Fitting an antibody to a mixed surface on a DUF4138 domain-containing protein

How does one binding surface satisfy greasy side chains, charged groups and polar strand residues all at once? That is the problem at this site on a DUF4138 domain-containing protein from Bacteroidota. Hydrocarbon favors close packing, while a charge taken out of water needs a partner.

The target is: MKNLLLVLCLGIAWSGFTTSQAVSFTLRNESLVAIPLEIPGVMKPNLSPMSNSGVSLEVGQKIFFRHQSKKYLLLEVSKNLEGEKILVNQLIKARKKELGL

We start from this antibody Fv: VH: QVQLVQSGAEVKKPGASVKVSCKVSGYKDIDYIIHWVRQAPGKGLEWMGGFDTDDGTTIYAQKFQGRVTMTEDTSTDTAYMELSSLRSEDTAVYYCATNFTAGIGGPPSDPWGQGTLVTVSS VL: QSVVTQPPSVSAAPGQKVTISCSGSSSIMEKYDLSWYQQLPGTAPKLLIYDNNKRASGIPDRFSGSKSGTSATLGITGLQTGDEADYYCGTMGNVGDHDVFGGGTKLTVL

Folding the sequences together gives this model.
Amino acid sequence: MKNLLLVLCLGIAWSGFTTSQAVSFTLRNESLVAIPLEIPGVMKPNLSPMSNSGVSLEVGQKIFFRHQSKKYLLLEVSKNLEGEKILVNQLIKARKKELGL
Amino acid sequence: QVQLVQSGAEVKKPGASVKVSCKVSGYKDIDYIIHWVRQAPGKGLEWMGGFDTDDGTTIYAQKFQGRVTMTEDTSTDTAYMELSSLRSEDTAVYYCATNFTAGIGGPPSDPWGQGTLVTVSS
Amino acid sequence: QSVVTQPPSVSAAPGQKVTISCSGSSSIMEKYDLSWYQQLPGTAPKLLIYDNNKRASGIPDRFSGSKSGTSATLGITGLQTGDEADYYCGTMGNVGDHDVFGGGTKLTVL
């Protein structure tokens, strides 16, 4: 990422700085089965049945689920997820259908 | 409008089994969870378990594990709760309830069945 | 045993306001949505509030719900004699190991 933010005051020069692109959203499990997920370099959450799990992740970070021991992409974090509630069980179902699993 | 209609009252002897039915009408094109809840006379609500109509996944309350079975007949949209090895303390009104409504998860919501009184006496 | 606790009873006069509490650990109250139910004598429970603060269809706005920290509250204003009932909170926290429902609160309208 090439992001240069220049804040100038008279008589003062600042070097550029990079702002965080953290996105806060909720991973929701609307099922009776715990859902293990993987967020590489961050965590491996295990979403309890009927739970809401708040996360704060950077744009471009990926969340994976496993099916028969193979990893598959669940979602990639983007700014449009801010404040959203993601129904993880339903999204996994949709991804499996898309992938012929 | 979704409605839950339960089978009629039953009188059982200790050691017997009871199977309560819950017919779901007004079906929508979204899967849901059927909850089973009981209430002994003068007591509070007691959750027994839940059955996910999507894949048949079931959780039983630990207190009833080994004595309760929850099933569904999809051809008739009827859920069943069977409780075995009945004791006098199993005398209660047994309810079915859903968590049905898109975007609503969690504990039982609406609708509820009318209740089925099961009396266990010698 | 439930993951939430309610007082066994509350009372207030017609026209007044009452609140009913539902308390749980922060880990439960942060992760799990909470519902409130009314049970009139001899009837099935009826949903009042879901998702912590949303009224069920047909429930008048004198019923309200909130959740903060380790506590949730059902508020009832303009009390009527017909509000005399048992009130339950419920949550799916630690489902299977613990009861979904609180112990219930009997509301008496004097």

H: and L: mark its heavy and light chains, each numbered sequentially, and unprefixed residues belong to the target. Every structure and outcome here is a computer prediction, with nothing measured at the bench. We compare each candidate with the parent, the best design so far.

In the starting model, H:I33, H:T57 and H:I59 gather around target L32, while H:I33, L:Y32 and L:M92 surround M50. H:D31 and H:D54 pair with K93, and the light chain reaches R28 and N52.

We begin with L:D33→L, which underperforms in silico by a wide margin. In the parent, this CDR-L1 aspartate forms a salt bridge with R28 and a hydrogen bond with N52. Leucine's side chain can do neither, and the candidate cannot be placed reliably. The likely cost is hydrocarbon where the target expects a polar partner.

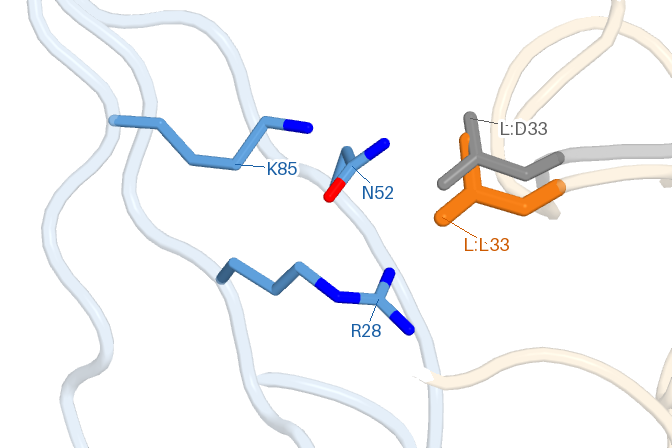
L:D33→L with target R28, N52 and K85; close-ups show the old side chain in gray, the new one in orange and target residues in blue. Dashes in these pictures mark polar contacts in a single prediction; some don't hold up in repeat predictions, and the text doesn't count them.

H:G105→L also underperforms the parent. This CDR-H3 glycine hydrogen-bonds to E30 through its backbone. Leucine could disturb the loop shape that allows this, but its binding geometry is too uncertain to tell.

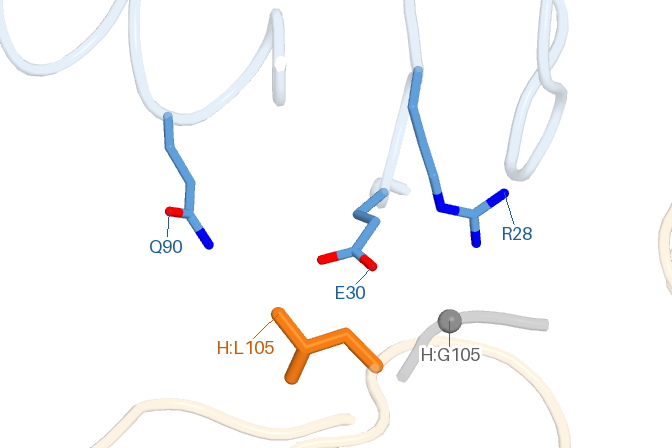
H:G105→L laid onto the parent's pose, with target R28, E30 and Q90.

The pair H:I33→L/L:V95→P falls far below the parent. H:I33, in CDR-H1, rests against both L32 and M50, whereas L:V95, in CDR-L3, only grazes P49. No dependable complex emerges. Leucine's different branching may spoil the fit, or proline may constrain its loop; we cannot separate the two.

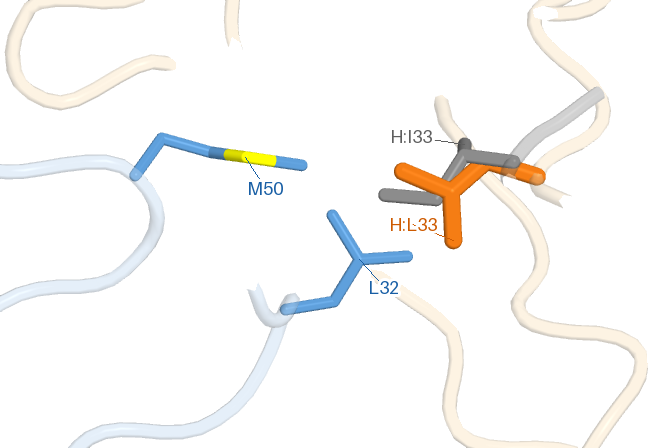
H:I33→L with target L32 and M50.

H:G103→H/L:V95→T underperforms in silico. The CDR-H3 glycine brushes E30, and histidine merely brushes R28 and E30. Threonine stays as marginal to P49 as valine. The added polar groups find no firm partners, but these contacts do not explain the decline.

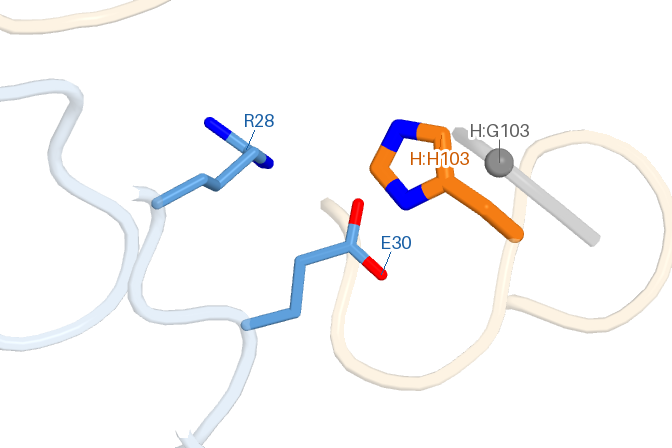
H:G103→H with target R28 and E30.

At the same positions, H:G103→K/L:V95→P underperforms as well. A lysine near E30 suggests a salt bridge, yet the model settles on no trustworthy arrangement. Perhaps the loop prefers glycine at H:103, though both substitutions there come with a change at L:95.

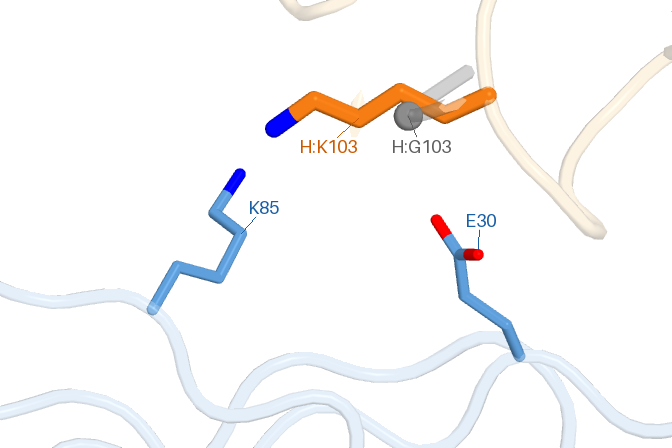
H:G103→K with target E30 and K85.

With H:G50→N, the candidate underperforms heavily. The CDR-H2 glycine just reaches L32, and with asparagine the antibody's placement becomes uncertain. A plausible reading is that an amide crowds the space beside this leucine. Even a faint contact may mark a place with little room to spare.

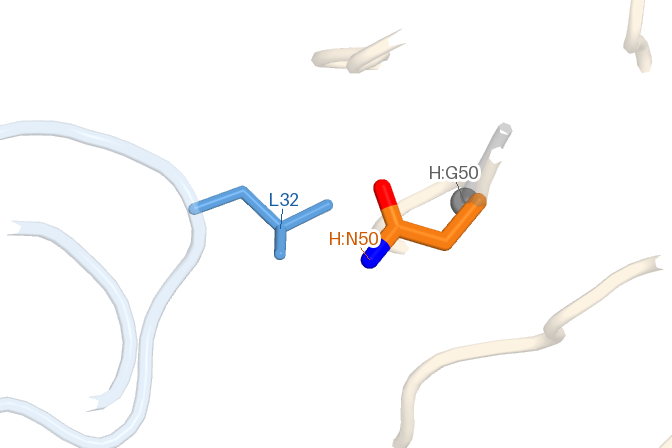
H:G50→N with target L32.

H:D54→G/H:G105→K comes out about level with the parent. Glycine gives up the CDR-H2 salt bridge to K93, while lysine trades the backbone bond to E30 for a salt bridge to E84. The antibody shifts: H:I33 meets S31, and H:T101 hydrogen-bonds to E30 and lies against L87. Meanwhile H:T57 leaves L32, L:M92 leaves M50, and L:K31 loses a backbone bond to N52. Gains and losses seem to cancel, so H:105 can carry a large side chain in this altered setting. We keep the starting design.

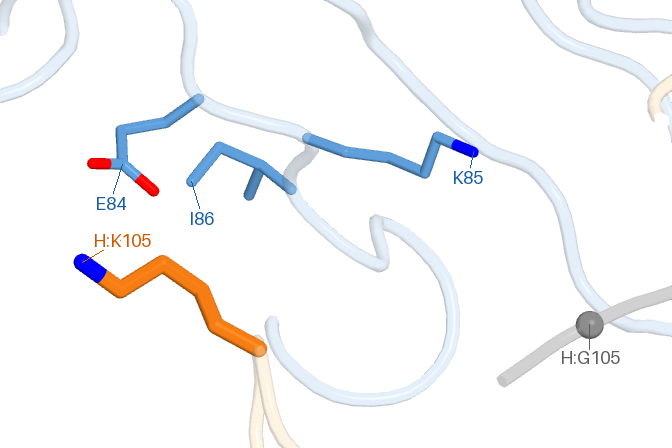
H:G105→K with target E84, K85 and I86, the parent laid onto the new pose.

H:A102→R outperforms the parent in silico. Alanine at this CDR-H3 position has no stable contact with the target, whereas arginine hydrogen-bonds to Q90, on a helix. Its length and hydrogen-bond donors probably let it reach a partner that a methyl group cannot. This candidate becomes the parent.

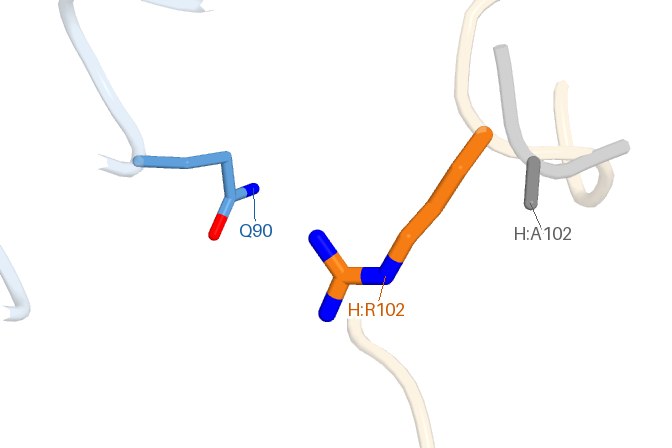
H:A102→R with target Q90.

L:K31→S makes little difference. In CDR-L1, serine keeps the main-chain-to-main-chain hydrogen bond with N52, though a further backbone bond to that residue disappears, and L:D33 gains a salt bridge to K85. Since the surviving bond needs no particular side chain, the position may be fairly tolerant. The parent keeps its lysine.

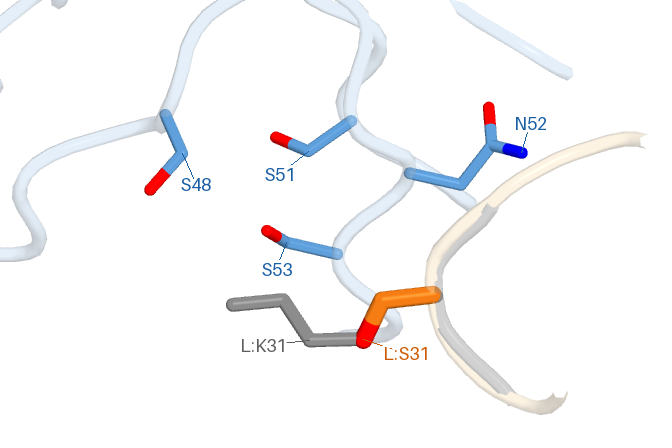
L:K31→S with target S48, S51, N52 and S53.

L:M92→L underperforms sharply. Both residues lie against M50 from CDR-L3, but with leucine present, H:I33 loses its own contact with M50 and L:K31 loses a backbone bond to N52. New contacts, L:K31 with S51 and L:D33 with K85, do not make up for it. Flexible, unbranched methionine probably shares this space with its neighbors better than forked leucine does.

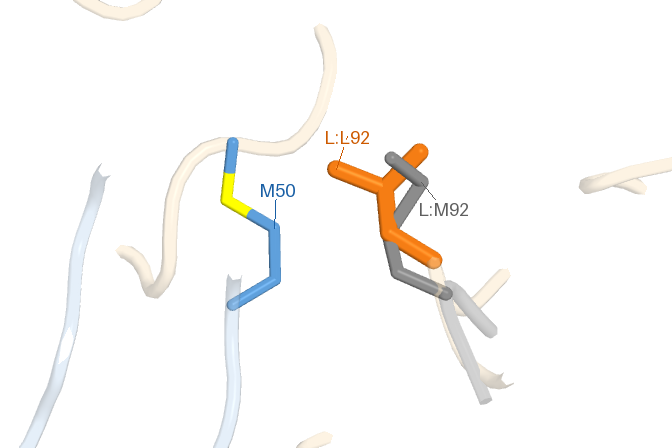
L:M92→L with target M50.

L:Y32→G underperforms the parent by a large margin. The CDR-L1 tyrosine covers M50 and S51, while glycine only skims M50 and N52. L:K31 again loses a backbone bond to N52, and L:D33 again picks up K85. Removing the ring likely leaves a gap over the target's strand and loosens the antibody loop.

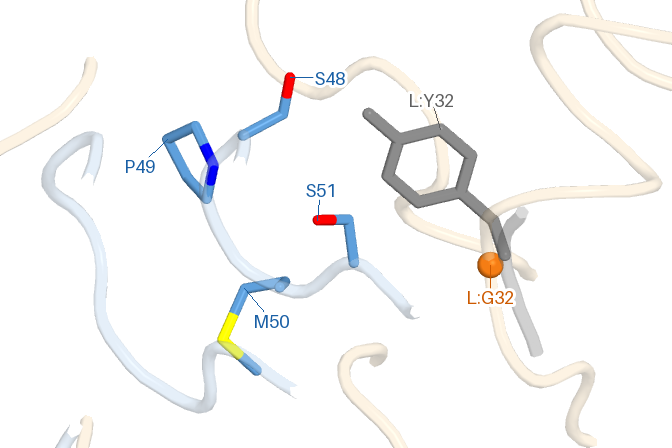
L:Y32→G with target S48, P49, M50 and S51.

H:I104→V outperforms the parent. Isoleucine is in only slight contact with E30, whereas valine hydrogen-bonds to it through the backbone, and the corresponding bond from H:G105 disappears. The smaller side chain may let CDR-H3 settle more comfortably, although a relocated bond does not by itself explain the gain. We carry valine forward alongside H:R102.

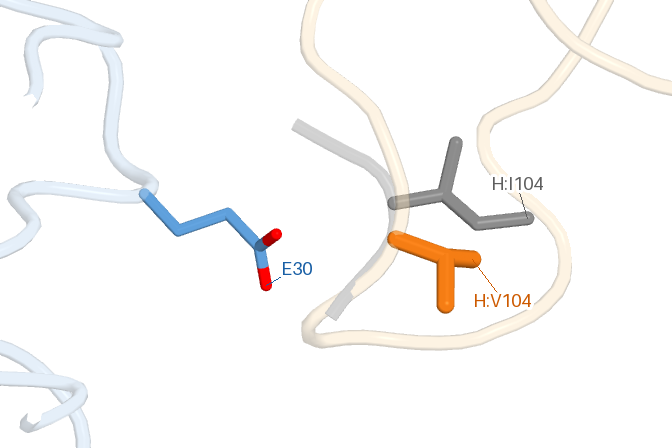
H:I104→V with target E30.

H:D52→S underperforms in silico. Despite its charge, this CDR-H2 aspartate contributes by packing against L32, and the shorter serine hardly reaches that leucine. The loss is probably one of surface contact, so aspartate stays.

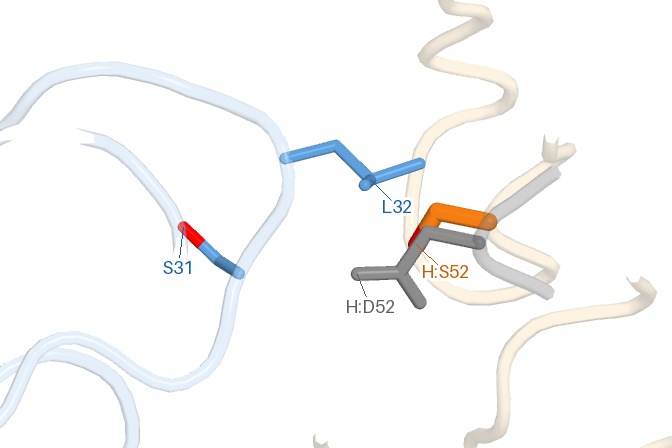
H:D52→S with target S31 and L32.

H:I34→V/H:T57→S outperforms its parent. At H:34, in CDR-H1, neither residue holds a contact with the target. In CDR-H2, the parent's threonine sits against V33, and serine only lightly touches L32 and V33. Looser contact does not account for the improvement, and neither mutation can claim it alone. Both enter the new parent.

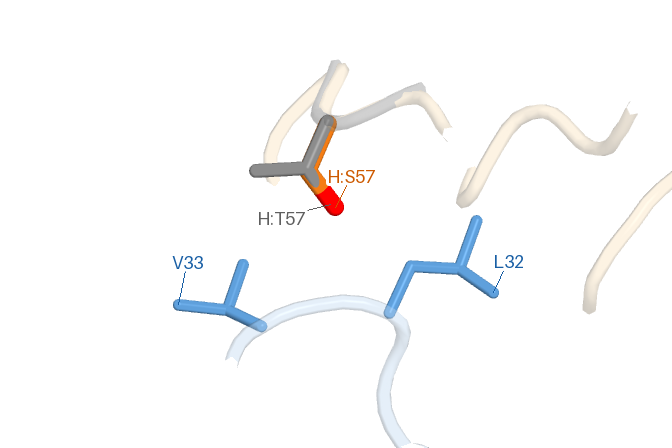
H:T57→S with target L32 and V33.

On this updated parent, L:M92→L again underperforms severely. Leucine still meets M50, and H:I33 again loses it. The repetition strengthens the inference that the shape of L:92 matters to how both chains fit around the target's methionine.

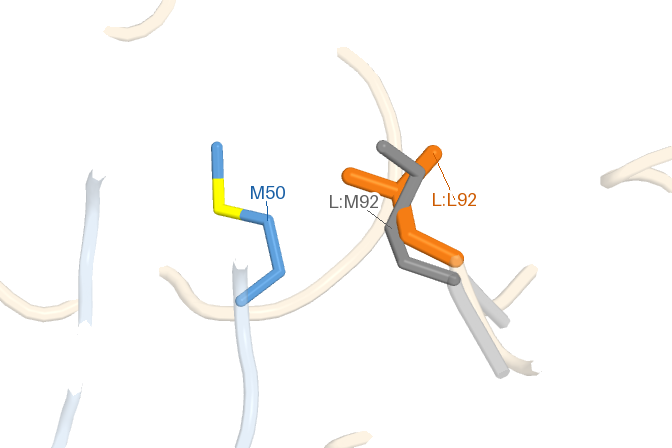
L:M92→L with target M50.

The best design therefore carries H:I34→V/H:T57→S/H:A102→R/H:I104→V. It far outperforms the starting antibody in silico, and its interface is modelled with confidence.

Its sequence is: VH: QVQLVQSGAEVKKPGASVKVSCKVSGYKDIDYIVHWVRQAPGKGLEWMGGFDTDDGSTIYAQKFQGRVTMTEDTSTDTAYMELSSLRSEDTAVYYCATNFTRGVGGPPSDPWGQGTLVTVSS VL: QSVVTQPPSVSAAPGQKVTISCSGSSSIMEKYDLSWYQQLPGTAPKLLIYDNNKRASGIPDRFSGSKSGTSATLGITGLQTGDEADYYCGTMGNVGDHDVFGGGTKLTVL

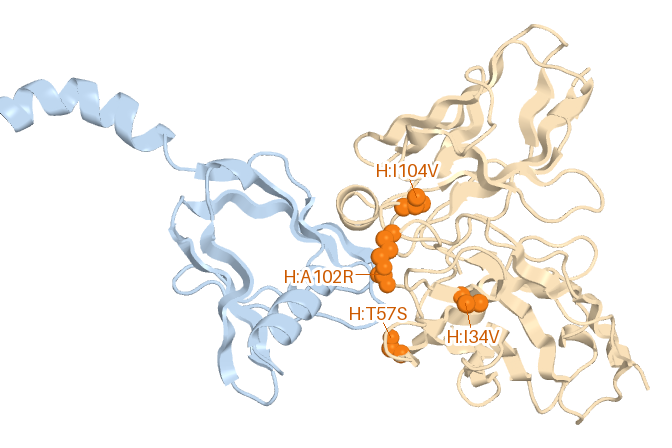
The final complex, with the target in pale blue, the antibody in pale orange and side chains that differ from the start as orange spheres.

So what does this target want? The predictions favor close, well-shaped packing around L32 and M50. H:I33 spans both, H:D52 and H:I59 flank L32, and H:I59 also reaches P49. M50 is best served by an aromatic ring at L:32 and a flexible methionine at L:92.

Around that patch, they favor acidic side chains facing the target's positive charges: L:D33 against R28 and K85, L:D51 against K85, and H:D31 and H:D54 against K93. N52 takes hydrogen bonds from L:D33 and the backbone at L:31, where serine does about as well as lysine. In CDR-H3, arginine at H:102 and valine at H:104 are preferred, though their bonds to Q90 and E30 are not among the final model's main contacts.

The predictions argue against making L:33 hydrophobic, shrinking L:32 or H:52, and putting asparagine at H:50 or leucine at H:105. They also argue against leucine at L:92, where matching methionine's greasiness appears insufficient without its shape.